# A nanobody against a halobacterial pterin-binding domain-containing protein

The target was a pterin-binding domain-containing protein from Halobacteria, and the sequence used may be one domain of it.

Target sequence: MTRDELANASDLLESAAETTSGDAADRLTEIASQIERLATADRGPDHGRLARWQNALGEVKADVDEATGETIEEALDAIVAYRSTVDGV

The site was largely helical and rich in acidic side chains, interspersed with small polar and hydrophobic residues. The binder was a 119-residue nanobody that met it with all three CDR loops.

Starting design: EVQLVESGGGLVQPGRSLTLSCAASGFRVSYFATGWYRQAPGKQRELVAAIHRDVINYADSVKGRFTISRDNAKNSIYLQMNSLRPEDTALYYCARIRLRRGDDEANVWGQGTQVTVSS

Computed backbone of the complex, before any changes:
């Protein structure tokens, strides 16, 4: 079973990593890998994991060009869409 | 739901032109690598052309004859095929490509549109 919003986010982050370089590209690739693993795992990410991804991506977005940042923002939107389906109050 | 729908295939004579279209839904083509693959009978599926942002790649066998383009407003990609040859006969697929450093992989596929080049 694949969590489509997370799989989409991972693919977007790999695309963003190809349009930047250095530490930003490495961070995007690592986050994409973590998301990919949890997109198909028996249990999906909890709110804490999702928040950490969102915070890290916000930091990377500040360090990249506008076009790469728009791709990261689309990945963040997909993470938010997934997060809206996760129980937790 | 993520979908890709190809159209525009057909039977054409050698030397003629044909335009393939691919409409995407469930994602924005501007944010992903996308492209065209083809599979001739008895052969492996091969990349024909890919586009990501402003970077375009072509297979050597089609350079100078085929042009990939993207229309972000219509959320579509296109393949203009000029100077068609019998060797271009294949089932043509639109794909979304997951970029991996060192190993790109198409992971969303359309159903394909047949192009047949024959006199």
């Amino acid at each position: 079973m694949t969590r489509d919003e997370l799989a989409n986010a991972s693919d977007l982050l790999e695309s963003a990593a190809e349009t930047t370089s250095g530490d930003a590209a490495d961070r995007l690739t690592e986050i994409a890998s973590q998301i990919e693993r949890l997109a198909t795992a028996d249990r999906g990410p909890d709110h804490g994991r999702l928040a950490r991804w969102q915070n890290a991506l916000g930091e990377v977005k500040a360090d990249v060009d506008e076009a790469t940042g728009e791709t990261i923002e689309e990945a963040l939107d997909a993470i938010v869409a997934y997060r809206s389906t996760v129980d937790g109050v | 739901e993520v979908q890709l729908v190809e159209s525009g295939g057909g039977l054409v004579q050698p030397g003629r032109s044909l335009t393939l279209s691919c409409a995407a839904s469930g994602f924005r083509v501007s944010y992903f690598a996308t492209g065209w693959y083809r599979q001739a009978p008895g052969k492996q599926r091969e990349l024909v052309a890919a586009i990501h942002r402003d970077v375009i790649n072509y297979a050597d066998s089609v350079k100078g004859r085929f042009t990939i383009s993207r229309d972000n407003a219509k959320n579509s990609i296109y393949l203009q095929m000029n100077s068609l040859r019998p060797e271009d006969t294949a089932l043509y697929y639109c794909a979304r490509i997951r970029l991996r450093r060192g190993d790109d992989e198409a992971n969303v596929w359309g159903q394909g549109t047949q192009v047949t080049v024959s006199s």

Residues are numbered sequentially along each chain, without an antibody numbering scheme. All structures and binding outcomes were computational estimates, and none was measured. Each variant was made from, and compared with, the best design so far, called the reference.

## The interface around target S15, D11 and E74

H52L replaced a CDR2 histidine that rested against target S15. The model expected binding to fall sharply. No reliable pose emerged to explain the drop, though leucine may be a poor substitute for a polar ring beside a serine hydroxyl.

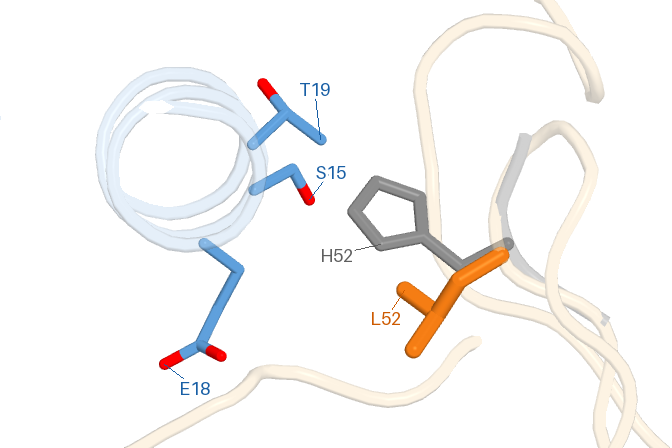
H52L overlaid on the earlier pose, with the old side chain gray, the new one orange and target S15, E18 and T19 blue. Each close-up shows one of several predicted models, with close polar atoms joined by dashes; the text follows the consensus of the predictions, so the two can differ.

Y31F/F32N changed neighboring CDR1 rings: Y31 lay against target L12, E70 and E74, and F32 against D11 and L12. Predicted binding dropped steeply, and the binder could not be placed with confidence. Losing the hydroxyl at 31 or the hydrophobic ring at 32 could have been responsible, but the effects were not separated.

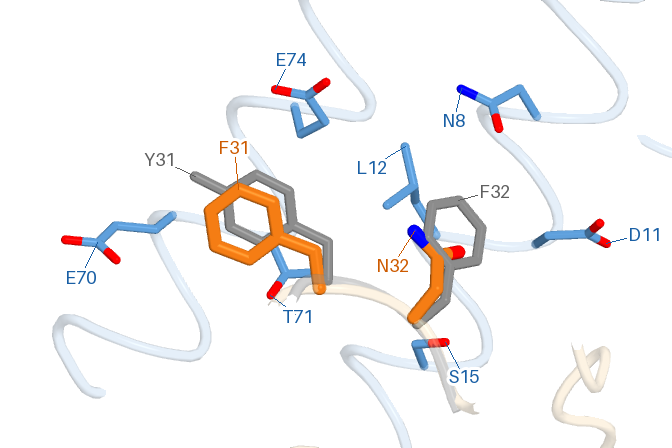
Y31F/F32N overlaid on the earlier pose, with target D11, L12, E70 and E74 among the residues drawn.

R96Y altered a CDR3 arginine that formed a hydrogen bond with target N8 and a salt bridge with D11. Once it was introduced, the modelled interaction weakened greatly and the pose became uncertain. Tyrosine can donate a hydrogen bond, but its rigid, neutral ring probably could not replace a positive charge beside D11.

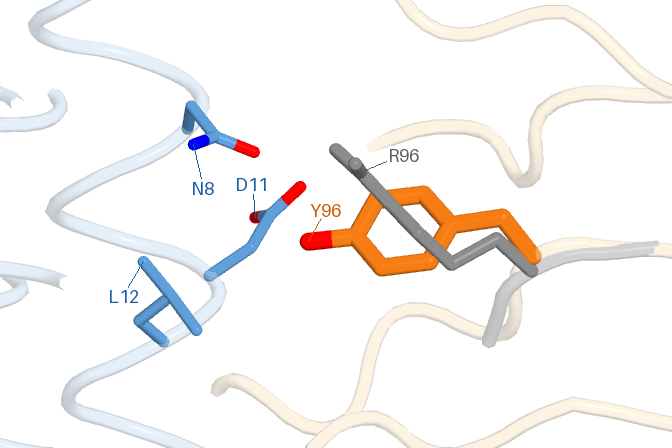
R96Y overlaid on the earlier pose near target N8, D11 and L12.

R28K shortened a CDR1 side chain that lay against target E74 and formed a salt bridge with it. In predicted binding, the variant roughly matched the reference, and it was not kept. K28 made no stable target contact. Elsewhere, binder H52 reached target E18, binder R53 gained a salt bridge to D65 and a hydrogen bond to T68, and binder L99 left S15. Either the bridge from position 28 mattered little or these shifts offset its loss.

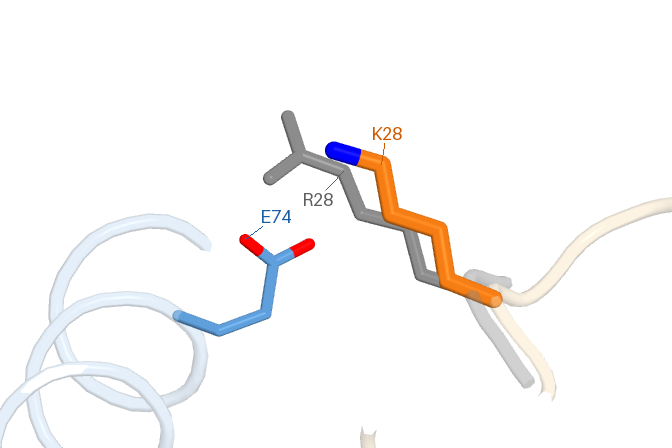
R28K beside target E74.

R98K changed a CDR3 arginine that hydrogen-bonded to target S10, lay against D11 and E36, and formed salt bridges with D11, E14 and E36. The variant was expected to bind more weakly, so the starting design remained the reference. Its pose was unresolved. Since lysine kept the charge, the position probably relied on arginine's broad guanidinium group, which can engage several carboxylates at once.

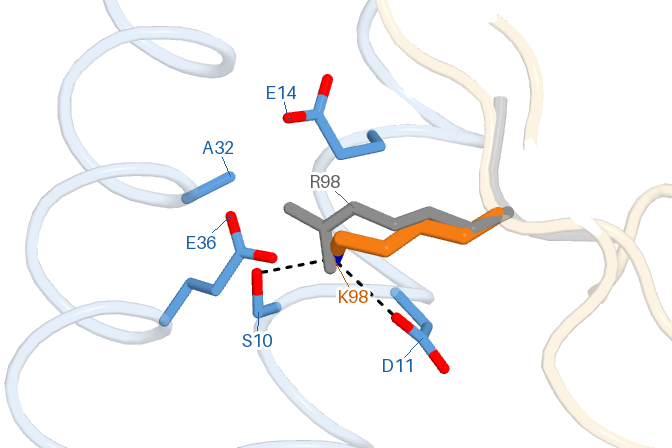
R98K among target S10, D11, E14, A32 and E36.

## The CDR3 flank and the CDR1 rings

D104R reversed the charge of a CDR3 residue that had no stable target contact. The model expected binding to rise, and the variant became the reference. R104 made no stable contact either. However, binder H52 and the Y31 backbone gained hydrogen bonds to target S15, as did binder R53 to T68. Binder R96 lost its hydrogen bond to N8, and binder R98 lost its bond to S10 and its packing against E36. The benefit may have been indirect, arising from a more favorable charge near an acidic surface.

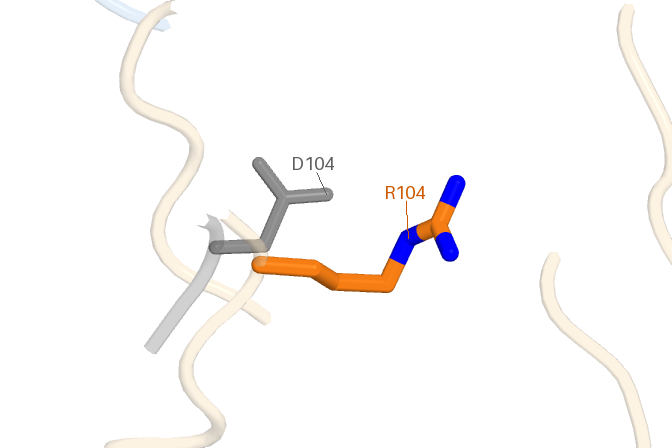
D104R, with no target residue close enough to be drawn.

F32Y added a hydroxyl to the CDR1 ring that sat against target D11 and L12. Binding dropped sharply in the prediction, which gave no dependable pose. The ring probably occupied a snug space with little tolerance for an extra polar group.

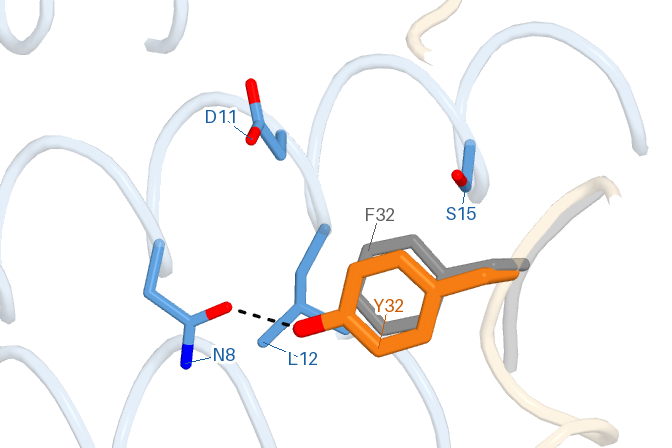
F32Y near target N8, D11, L12 and S15.

Y31W enlarged a residue that now touched target L12, E70, T71 and E74, with a backbone hydrogen bond to S15. With tryptophan in place, the modelled interaction weakened greatly. The new contacts could not be established, but the fused rings may have been too bulky to fit among these helical residues.

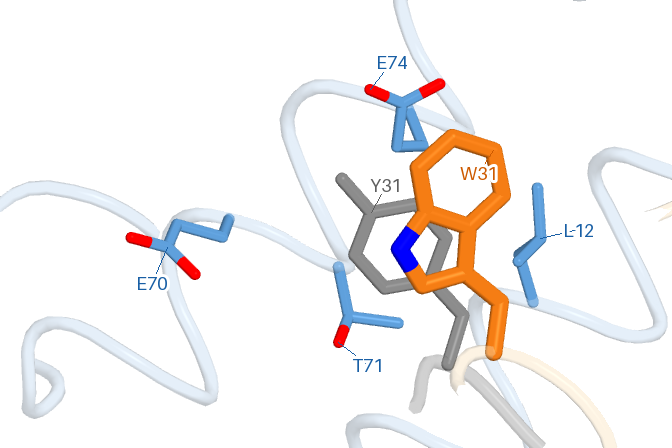
Y31W among target L12, E70, T71 and E74.

Y31H/L99I changed the same tyrosine along with a CDR3 leucine that touched target E18. The pair outperformed the reference in predicted binding, and both mutations were carried forward. H31 kept the tyrosine's contacts and added hydrogen bonds to target T71 and E74, while I99 lay against both E14 and E18. Binder R28 and R104 gained salt bridges to target E74 and E18, respectively, and binder R101 lost its bridge to D26. A compact polar ring and a differently branched aliphatic chain may both have fitted better, but neither was tested alone.

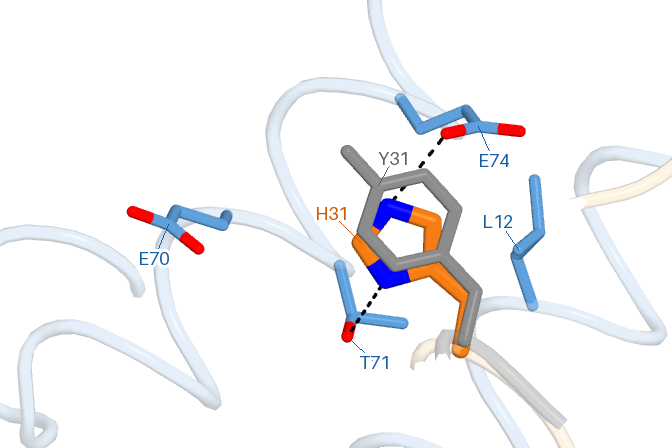
Y31H among target L12, E70, T71 and E74.

## CDR2 and its neighbors

F32Y/R53L combined the tyrosine substitution beside target D11 and L12 with a CDR2 mutation. Binder R53 had touched target T19 and A67, hydrogen-bonded to T19 and T68, and formed a salt bridge with D65. The variant was predicted to bind far more weakly than the reference. L53 retained only packing against T19, while Y32 touched L12 and hydrogen-bonded to N8. Binder H31 lost its packing against L12 and E70 and its hydrogen bond to T71. Removing arginine's polar contacts plausibly hurt, but F32Y had already fared badly alone, so the cost of R53L remained unknown.

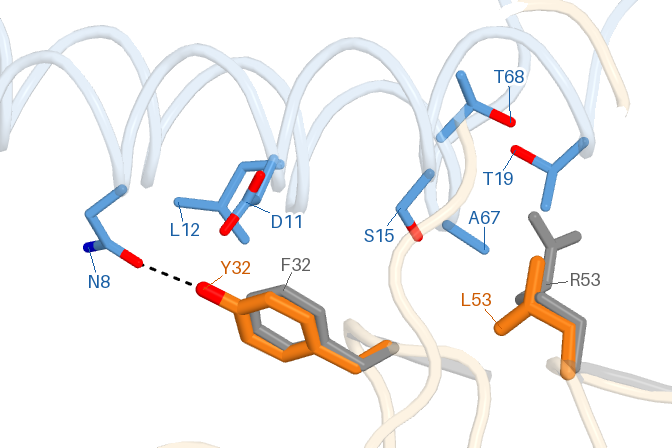
F32Y/R53L with target N8, D11, L12, S15, T19, A67 and T68.

H52L was tried again in the current reference, where the histidine hydrogen-bonded to target S15 and rested against S15 and T19. The model expected binding to fall steeply. L52 touched only T19. Binder H31 lost its hydrogen bond to T71, and binder R28 and R104 lost their salt bridges, although R28 now lay against E74 and binder R100 gained a bridge to E14. Leucine cannot hydrogen-bond through its side chain, and the wider shifts suggested that histidine helped seat the binder at S15.

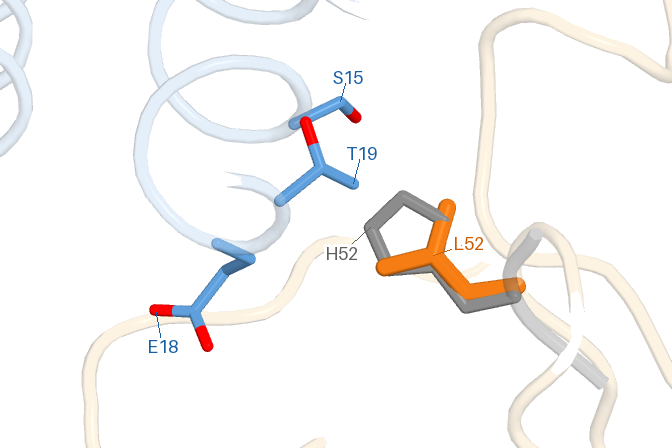
H52L beside target S15, E18 and T19.

## The interface around target E36, E14 and E18

R100G removed a CDR3 side chain that lay against target E36 and formed a salt bridge with it. Computed binding dropped sharply. G100 only grazed target E18, and binder R104 lost its bridge to E18, while binder R98 gained one to E14. The missing E36 contact and glycine's added flexibility could both have contributed.

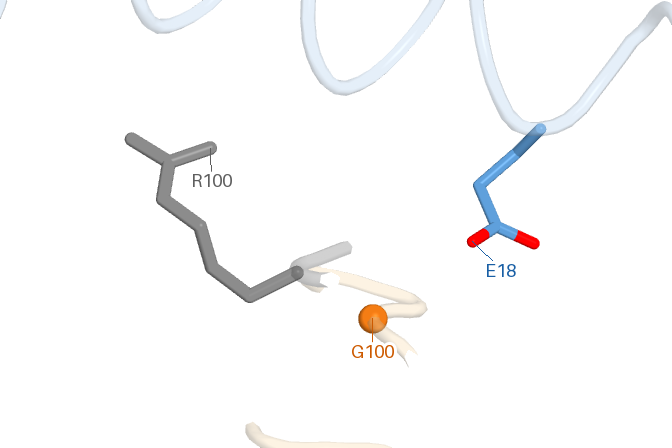
R100G near target E18, with the earlier binder overlaid on the new pose.

R100E put a negative charge in place of that same partner of target E36. Once it was introduced, the modelled interaction weakened greatly, leaving no trustworthy pose. Repulsion from E36 and nearby acidic residues was the likely cause.

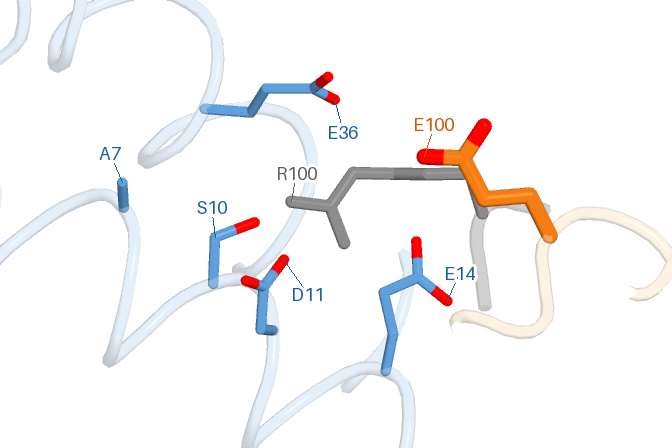
R100E overlaid on the earlier pose near target A7, S10, D11, E14 and E36.

R98N replaced the arginine that, in this reference, touched target D11 and formed a salt bridge with E36. The variant fell far short of the reference in predicted binding, and its placement was uncertain. Asparagine is short and neutral, so this result, like that of R98K, suggested a need for arginine's reach and charged head group.

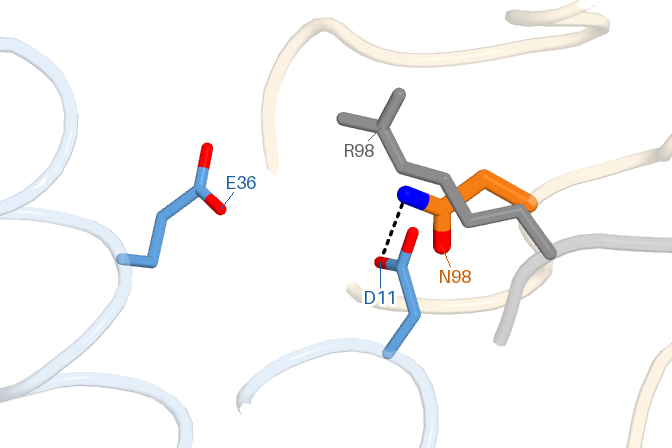
R98N with target D11 and E36.

R100Q substituted a neutral amide for the arginine at 100, which was paired with target E36. The variant was expected to bind more strongly and became the reference. Q100 formed a hydrogen bond to E36 in place of the packing and salt bridge. Together with the glycine and glutamate results, this suggested that the position needed a hydrogen-bond donor able to reach E36, with positive charge optional. The contacts did not explain why glutamine surpassed arginine.

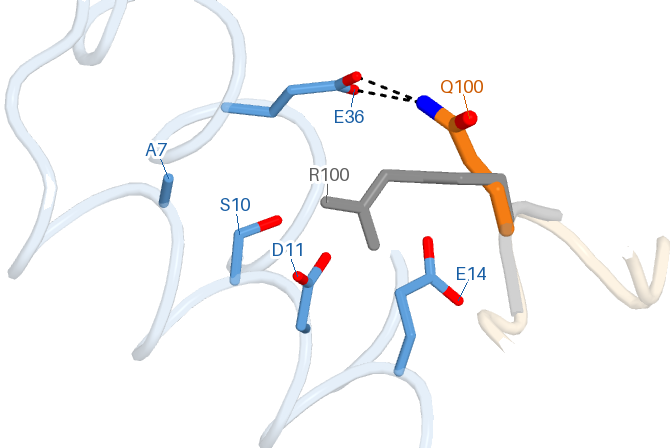
R100Q near target A7, S10, D11, E14 and E36.

A33T/I99R changed a CDR1 alanine that only brushed target S15 and the CDR3 isoleucine lying against E14 and E18. Predicted binding dropped steeply, and the pair was not kept. T33 hydrogen-bonded to target E18, while R99 touched E18 and made a backbone hydrogen bond to it, but no longer met E14. Binder F32 gained contact with S15, whereas binder H52 lost its hold on both S15 and T19. The larger side chains may have displaced H52 at a cost that outweighed the new bonds, though neither mutation could be blamed individually.

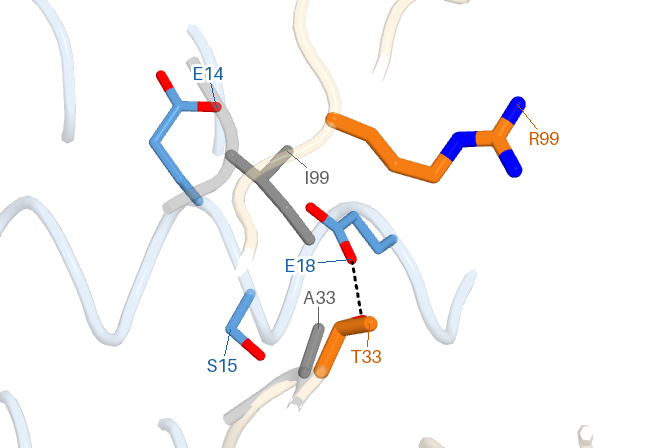
A33T/I99R near target E14, S15 and E18.

## The interface as a whole

The best design carried Y31H/L99I/R100Q/D104R. It was predicted to bind far better than the starting design, with a confidently modelled interface.

Final design: EVQLVESGGGLVQPGRSLTLSCAASGFRVSHFATGWYRQAPGKQRELVAAIHRDVINYADSVKGRFTISRDNAKNSIYLQMNSLRPEDTALYYCARIRIQRGDREANVWGQGTQVTVSS

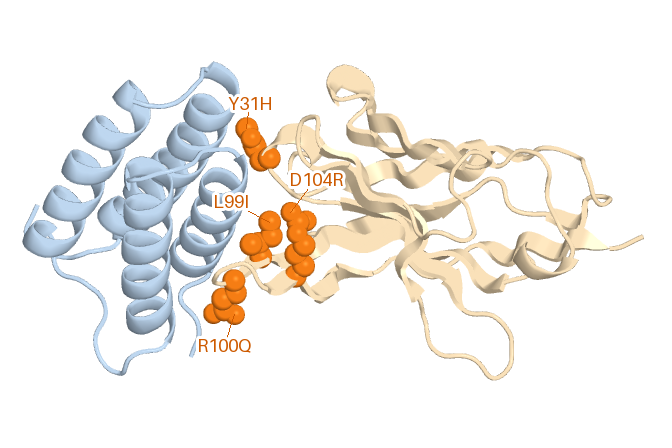
The whole final complex, with the target pale blue, the binder pale orange and side chains that differ from the start as orange spheres.

In CDR1 and CDR2, the predictions favored closely fitted rings: binder H31 against target L12, E70, T71 and E74, binder F32 against D11 and L12, and binder H52 against T19 with a hydrogen bond to S15. Binder R53 extended the polar contacts to target D65 and T68, though its contribution was never isolated.

In CDR3, they favored arginines at 96 and 98, paired with target D11 and, for R98, E36. They also favored glutamine at 100 as a donor to E36, and arginine over aspartate at 104, which ultimately paired with E18. Isoleucine at 99, against E14 and E18, was supported only together with H31. Position 28 in CDR1 tolerated lysine.

The predictions disfavored tryptophan at 31, tyrosine at 32, leucine at 52, the tested replacements of R96 and R98, and glycine or glutamate at 100. Even on this acidic surface, they appeared to reward side-chain shape and well-placed hydrogen bonds as well as positive charge.